Interviewer: The site on this Bacillota acetyltransferase, a GNAT family protein, sets a strand beside a helix and mixes greasy side chains with polar ones. How does a nanobody satisfy both?

The target sequence is: MEQLQFLPFDKSMLQECVDLYQQVFSKEPWFDCDERSDVESYFINFYNLNKFAGYVLKRDDKIIALSLGFLKPWIKGEEYYIDQFCVDYSCQGKGIGSFLLNSIKNDLAQKNIHAMMLNTEKDYPSYQFYIKNGFLCFQDIRVLGCEF

The starting nanobody, numbered sequentially like the target, is: EVQLVESGGGLVQPGGSLRLSCAASGFTISINPMAWFRQAPGKEREGVSGIVADIDFKYYADSVKGRFTISSDNAKNTVYLQMNSLRPEDTAVYYCARASPNYKTLSEEESYKYWGKGTLVTVSS

Computed backbone of the complex, before any changes:
Amino acid sequence: MEQLQFLPFDKSMLQECVDLYQQVFSKEPWFDCDERSDVESYFINFYNLNKFAGYVLKRDDKIIALSLGFLKPWIKGEEYYIDQFCVDYSCQGKGIGSFLLNSIKNDLAQKNIHAMMLNTEKDYPSYQFYIKNGFLCFQDIRVLGCEF
Amino acid sequence: EVQLVESGGGLVQPGGSLRLSCAASGFTISINPMAWFRQAPGKEREGVSGIVADIDFKYYADSVKGRFTISSDNAKNTVYLQMNSLRPEDTAVYYCARASPNYKTLSEEESYKYWGKGTLVTVSS
Repeated sequence: MEQLQFLPFDKSMLQECVDLYQQVFSKEPWFDCDERSDVESYFINFYNLNKFAGYVLKRDDKIIALSLGFLKPWIKGEEYYIDQFCVDYSCQGKGIGSFLLNSIKNDLAQKNIHAMMLNTEKDYPSYQFYIKNGFLCFQDIRVLGCEF
Repeated sequence: EVQLVESGGGLVQPGGSLRLSCAASGFTISINPMAWFRQAPGKEREGVSGIVADIDFKYYADSVKGRFTISSDNAKNTVYLQMNSLRPEDTAVYYCARASPNYKTLSEEESYKYWGKGTLVTVSS
């Protein structure tokens, strides 16, 4: 039986989500070769965040897209910060990502949350995907890092 | 205001065909999961078919697969159910529905918040 499910991320989904993450990001343009145990730890640590929020889209009992992040507080409430967002390689270009984002917007609105944030690579196709889906580029903001 | 208006029901002989229409207003059907349900006399309401047009996703109850086809026309904001090879057990009131914003499983009745008033289909000699 064909099914489509929109669900909050649950710890029981961890292994399947790690599989999806590795399959997506091991390919162009990322070409990641992270160890599975490191990816698992990353997901576990995110899940254990006090403000964790995550979503999956399942088709016929297979997770085909996921969003992983947290509710970031700010002076007027909360916003959903997307740390990871990926769609199964075989499902890309078929509207799945846009549908998941729309479903997330609707769920967040039920919780009186009306903003999403993320960082993405300027020259990757994902940037255009987010712009098409209503995200705005904050041209006067810079992401700064410091290693030591 | 969300409104769903079904039409196209009627009396038809076994083996016949009907096309149901669900005209939607107050929202855009292309971005919202939509479904047809039916309720036969003395039975619980059951899912028949559903559609998420934006992702080219459709589902059918096992009892109607191969006989019924769900489709949409975004320009008319209308969902259709083409019903072929009709049987007496298809006799029911057919309802159009739109999913809740926080749905879980699109084939389940609990995922649907907005409902039309229904259109009667009778399959009889």

Designer: Its CDR1 and CDR2 loops meet the target's F99, while CDR3 pairs backbones with the target's L4 and F6. All structures and outcomes here are computed, not measured. Each variant edits the best binder so far, called the reference.

Interviewer: Is K58T in CDR2 predicted to be a poorer binder than the starting reference? The lysine only grazes the target's E2.

Designer: No, an equivalent one, so it is not kept. Threonine grazes E2 too, and the charge probably matters little this far out.

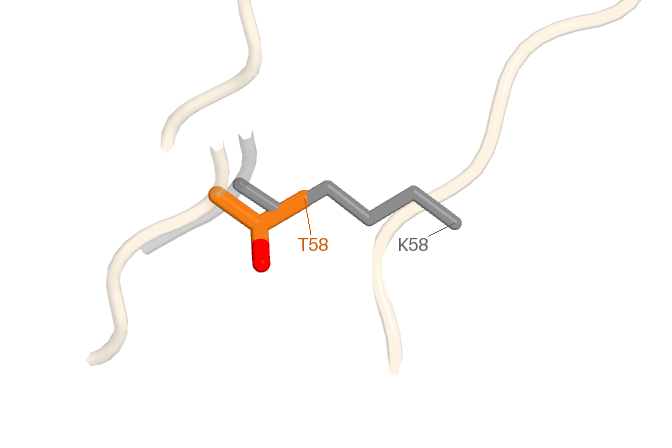
K58T, with no target residue near enough to draw; close-ups show old side chains gray, new ones orange and target residues blue. These views use one predicted model apiece and draw its polar contacts as dashes; the text goes by what most predictions agree on, which may be fewer bonds.

Interviewer: In CDR3, L106 rests on the target's L4 and hydrogen-bonds to it, backbone to backbone. Which direction does predicted binding move with L106V?

Designer: Upward, making this the reference. Both contacts persist, the binder's I31 reaches the target's F99 and N102, and the binder's D56 bonds to the target's R59. Valine's beta-branching favors extended backbones, which may suit strand pairing.

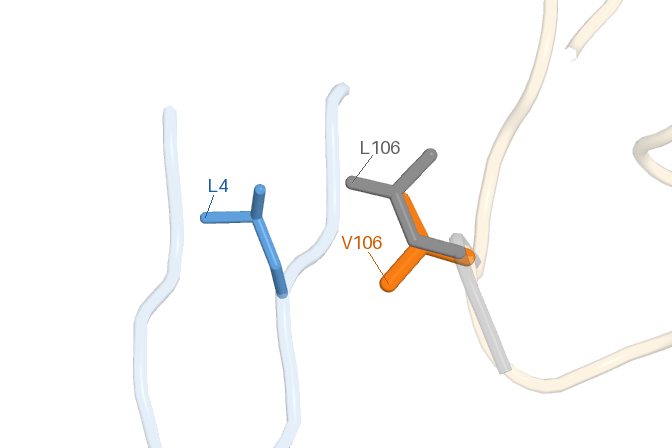
L106V beside the target's L4.

Interviewer: In CDR2, F57 lies against the target's E2, Q3, L4 and R59, and Y59 against E2. Is F57W with Y59W a predicted improvement?

Designer: No, a large step backward, with no reliable pose. The larger rings may crowd the site, but neither edit can be blamed individually.

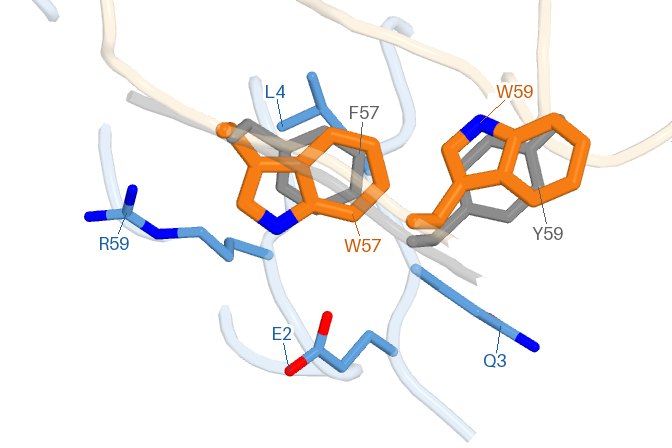
F57W and Y59W with the target's E2, Q3, L4 and R59.

Interviewer: If F57L alone were made, at those same contacts, would predicted binding suffer?

Designer: Yes, severely, and no convincing complex emerges. Leucine is still greasy, so the fit probably depends on phenylalanine's flat shape and reach.

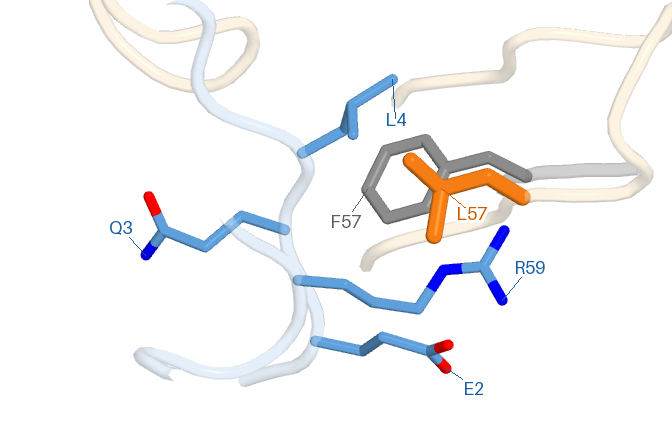
F57L with the target's E2, Q3, L4 and R59.

Interviewer: P101 in CDR3 leans on the target's helix at N106 and Q110. Say whether P101N hurts or helps in the prediction.

Designer: It hurts greatly. Asparagine keeps both neighbors, while the binder's I31 loses the target's F99 and N102. The loops may shift in this background, but the contacts don't explain so large a drop.

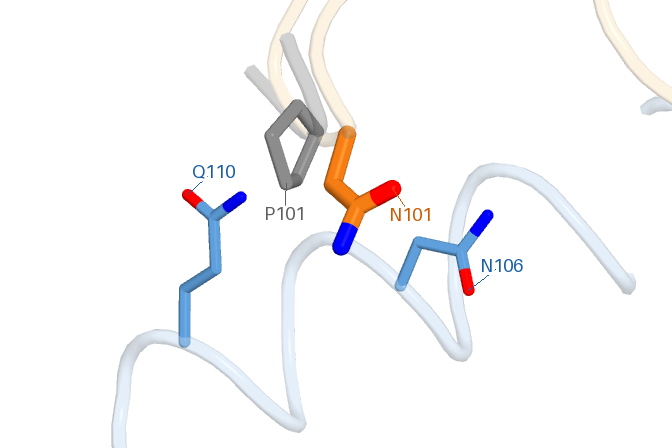
P101N beside the target's N106 and Q110.

Interviewer: In CDR3, Y103 touches the target's F6 and hydrogen-bonds to its S103, while V106 pairs with its L4. With Y103M and V106S, does the modelled binder hold on as well?

Designer: No, far less well, and its placement is uncertain. Losing the tyrosine's ring and hydroxyl, or the valine's nonpolar cover, could each be responsible.

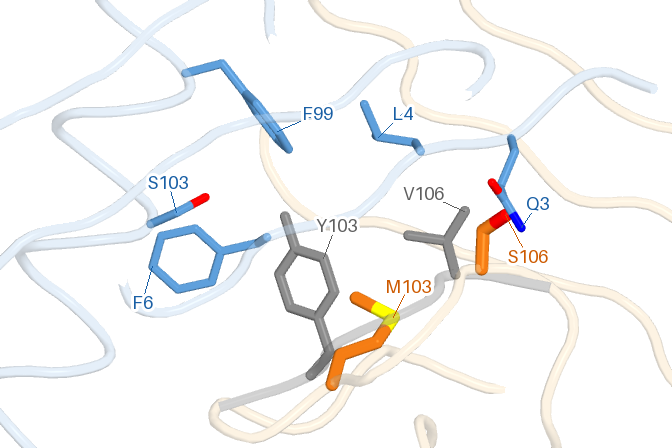
Y103M and V106S overlaid on the reference pose, with the target's Q3, L4, F6, F99 and S103.

Interviewer: In CDR2, I55 nestles among the target's L4, I96 and F99, its backbone bonding to R59, and F57 covers E2 through L4 and R59. Is I55V with F57K a poorer binder in the model?

Designer: Yes, much poorer, without a dependable pose. Valine may underfill the greasy patch, and lysine may sit badly near the positive R59.

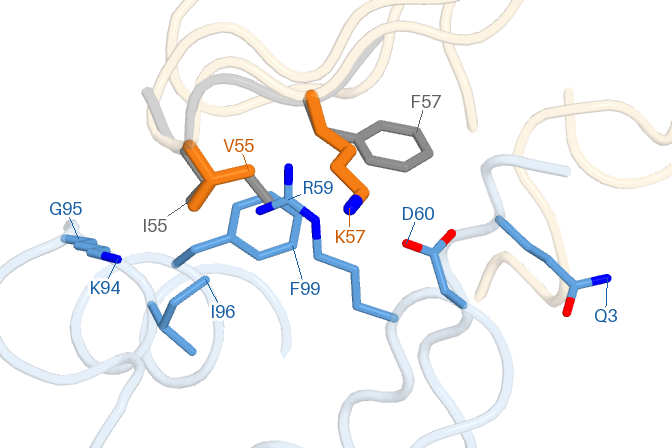
I55V and F57K overlaid on the reference pose, with target residues including Q3, R59, I96 and F99.

Interviewer: I31 in CDR1 contacts the target's F99 and N102. Which way does I31N move predicted binding?

Designer: Nowhere; it stays about flat, and the reference stands. Asparagine gives up F99 but still touches the target's N102, adding a backbone hydrogen bond there. The binder's Y103 loses its bond to the target's S103. Position 31 seems tolerant of polarity.

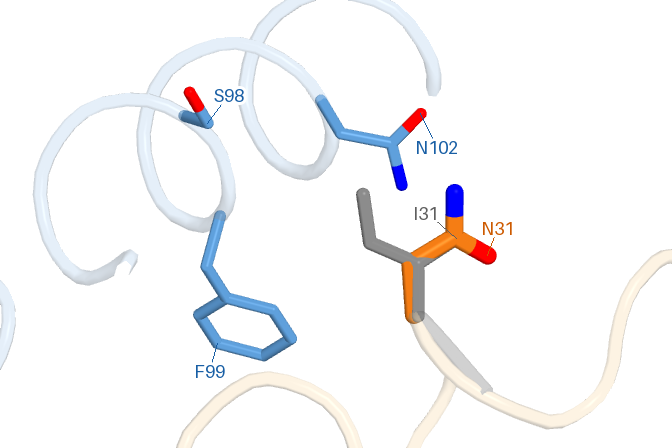
I31N with the target's S98, F99 and N102.

Interviewer: P33, also in CDR1, sits against the target's F99. Is P33A expected to improve on the reference?

Designer: No, it is a major setback, leaving no trustworthy pose. Alanine offers less surface and lacks proline's backbone restraint, so packing or loop shape could suffer.

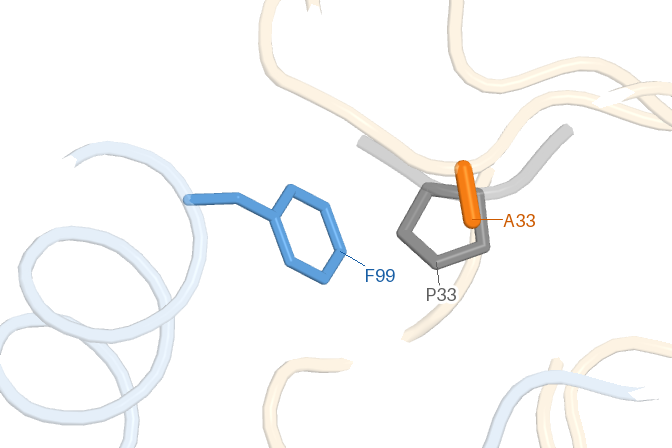
P33A beside the target's F99.

Interviewer: K104 in CDR3 pairs its backbone with the target's F6 and touches L7. Would predicted binding suffer with K104W?

Designer: No, it would improve greatly, and this becomes the reference. Tryptophan keeps the backbone bond and presses against the target's L4, Q5, F6 and F99. Its broad ring probably fills the hydrophobic space between strand and helix.

The binder's Y103 also gains the target's L7 and P8, and the binder's N102 bonds to the target's D107. In CDR1, I31 and P33 lose their hold on the helix.

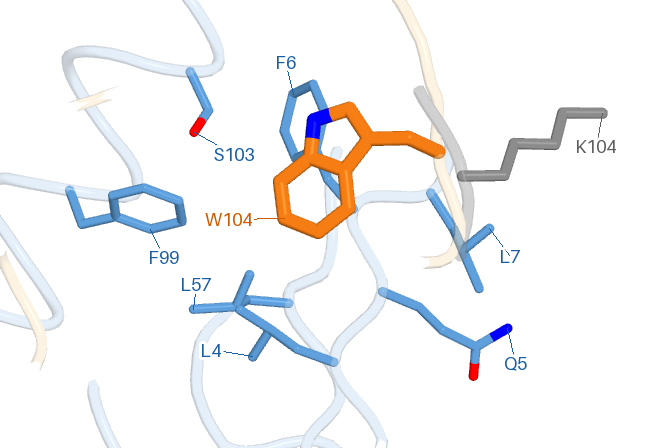
K104W with target residues including L4, Q5, F6, L7 and F99.

Interviewer: N32 in CDR1 just brushes the target's N106, while Y103 now spans its F6, L7, P8, Y55 and D107. Does N32E with Y103R help or hurt predicted binding?

Designer: It hurts. The glutamate hydrogen-bonds to N106 and CDR1 regains helix contacts, but arginine retains only P8, and the binder's N102 lets go of the target's D107 and Q110. Lost aromatic packing is a plausible cause, though the edits aren't separated.

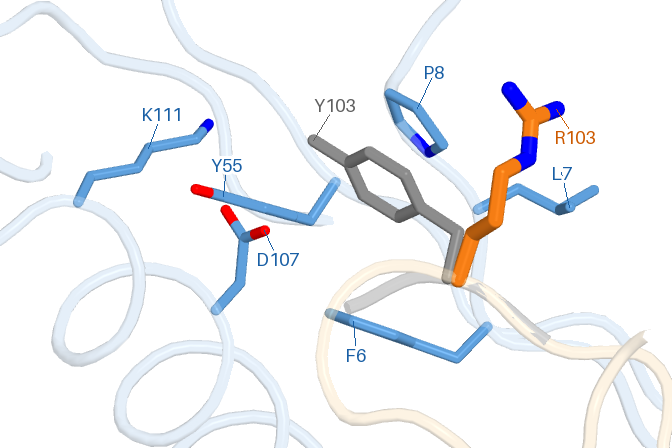
Y103R with the target's F6, L7, P8, Y55, D107 and K111.

Interviewer: In the current reference, P101 touches the target's Q110. With P101N here, is the predicted hold as good as before?

Designer: Yes, about as good, so the reference stays. Asparagine touches the target's N106 and Q110 and forms a backbone bond with D107, while the binder's N102 loses D107 and Q110. That looks like an even trade. The same edit was very costly before K104W, so context matters.

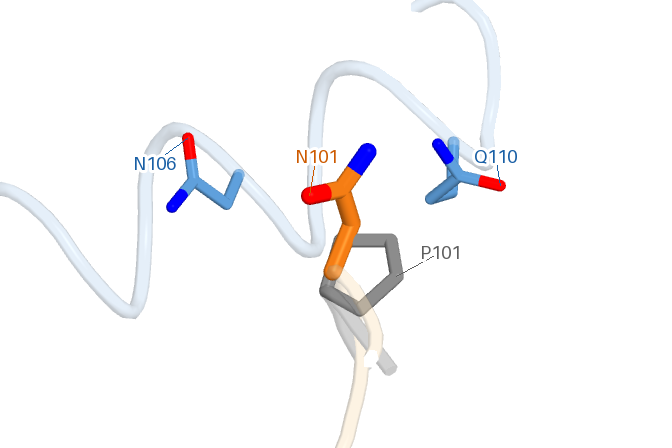
P101N beside the target's N106 and Q110.

Interviewer: The binder's I55 sits on the target's L4, I96 and F99, and the binder's N102 bonds to D107 and touches Q110. Is I55R with N102W predicted to bind more poorly?

Designer: Yes, far more poorly, with no credible pose. Burying a charge among greasy residues is usually expensive, although replacing a polar contact with bulky tryptophan may contribute.

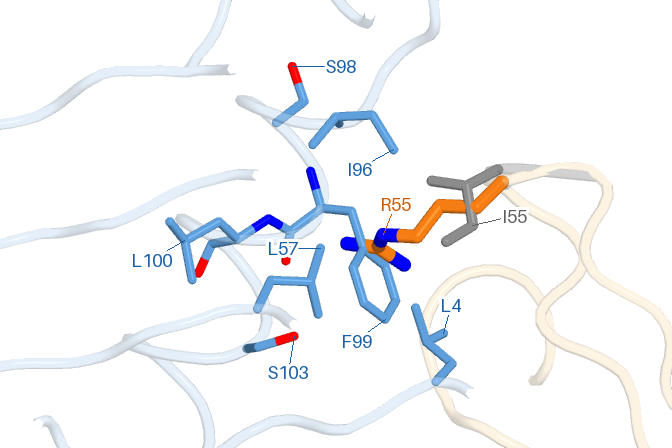
I55R overlaid on the reference pose, with target residues including L4, L57, I96 and F99.

Interviewer: Where does computed binding go with N102K alone, at that CDR3 contact with the target's D107 and Q110?

Designer: Downward. Lysine still touches Q110, but the hydrogen bond to D107 disappears and no salt bridge replaces it. Opposite charges apparently aren't enough without suitable geometry.

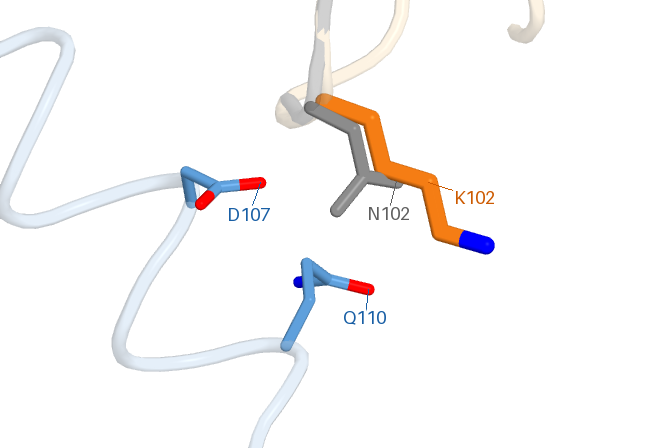
N102K beside the target's D107 and Q110.

Interviewer: In CDR3, T105 touches the target's Q3 and hydrogen-bonds to Q5, while V106 touches Q3 and pairs with L4. Is T105K with V106W a predicted improvement?

Designer: No, a long step backward, with no settled pose. Compact, beta-branched residues give way to long or bulky ones, and either edit might disturb the strand pairing.

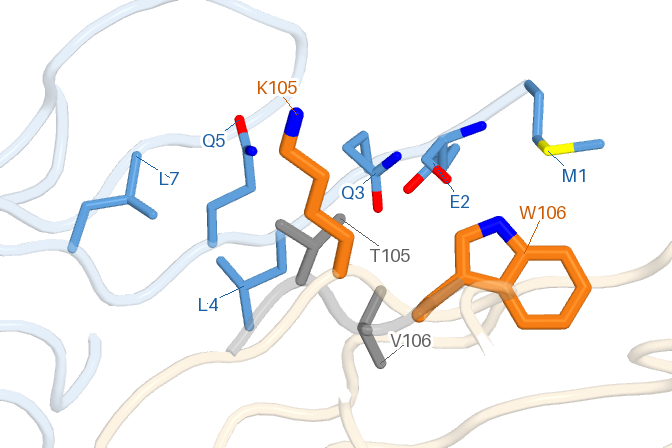
T105K and V106W overlaid on the reference pose, with target residues including Q3, L4 and Q5.

Interviewer: I55 meets the target's L4, I96 and F99, and F57 its E2, Q3 and L4. Would I55F with F57M make predicted binding suffer?

Designer: Yes, badly, and the binder can't be placed reliably. Both replacements are hydrophobic, which suggests that shape matters too, though their separate effects are unknown.

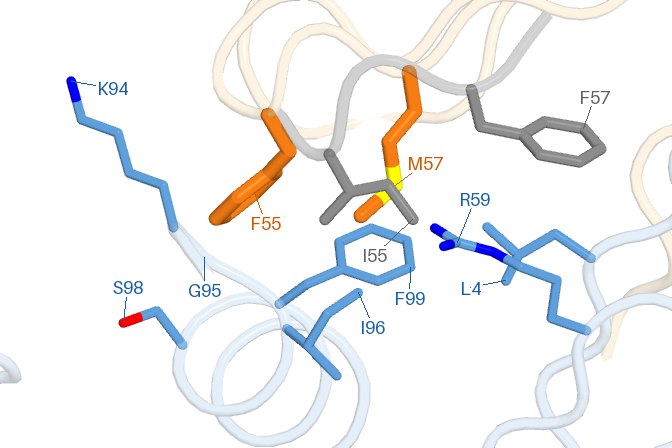
I55F and F57M with target residues including L4, R59, I96 and F99.

Interviewer: In CDR3, P101 touches the target's Q110, and S107 hydrogen-bonds to its Q3 through backbone and side chain. Say whether P101N with S107T hurts or helps the prediction.

Designer: It helps, and both edits enter the reference. Asparagine again takes over the target's D107 and Q110 from the binder's N102 and reaches N106. Threonine keeps a hydrogen bond to Q3 and adds packing, while the binder's I55 gains the target's G95. Since P101N alone was neutral in this background, threonine's extra methyl group probably tips the balance, at least alongside N101.

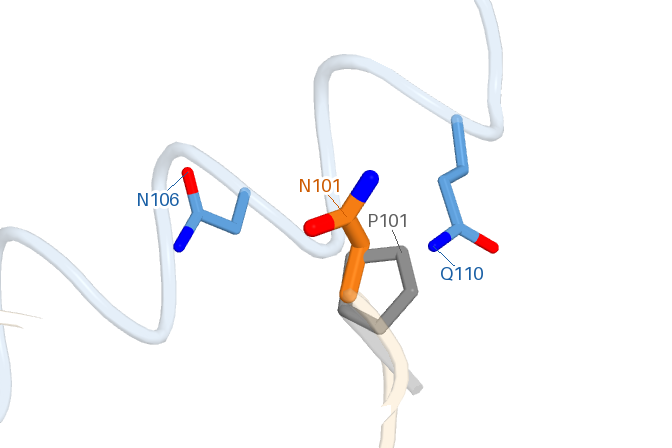
P101N beside the target's N106 and Q110.

Interviewer: Y103 still spans the target's F6, L7, P8, Y55 and D107. Does Y103W hold on as well in the model?

Designer: No, less well. Tryptophan retains the other neighbors but loses D107. Tyrosine's size and polar tip may better suit this boundary between greasy and charged surfaces.

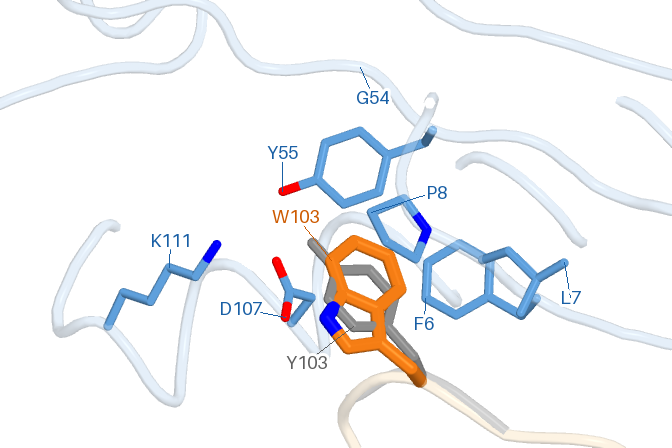
Y103W with target residues including F6, L7, P8, Y55 and D107.

Interviewer: Which design comes out best overall?

Designer: The one carrying L106V, K104W, P101N and S107T. It has a confidently modelled interface and is predicted to bind far better than the start.

Its sequence is: EVQLVESGGGLVQPGGSLRLSCAASGFTISINPMAWFRQAPGKEREGVSGIVADIDFKYYADSVKGRFTISSDNAKNTVYLQMNSLRPEDTAVYYCARASNNYWTVTEEESYKYWGKGTLVTVSS

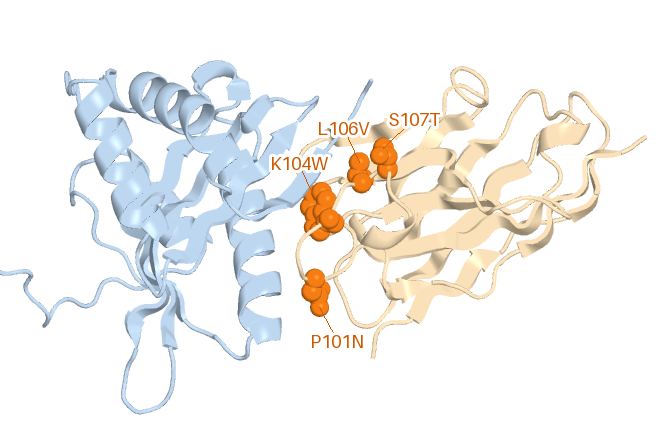
The final complex, with the target pale blue, the binder pale orange and side chains that differ from the start as orange spheres.

Interviewer: What does this target want from a binder?

Designer: The predictions favor a CDR3 that pairs backbones with the target's L4 and F6, with tryptophan at binder position 104 reaching across to F99. Compact, beta-branched residues suit 105 to 107, with threonine hydroxyls facing the target's Q5 and Q3. Tyrosine is preferred at 103, and a hydrogen bond to the target's D107 from 101 or 102 seems useful.

In CDR2, they favor isoleucine at 55 and phenylalanine at 57, with V52 helping to cover the target's L4 and F99. Proline at 33 is worth keeping, while 31 and 58 look more forgiving. They argue against lysine at 102, leucine at 57 and, on evidence from paired edits only, charges on the greasy patch or bulky side chains at 105 and 106.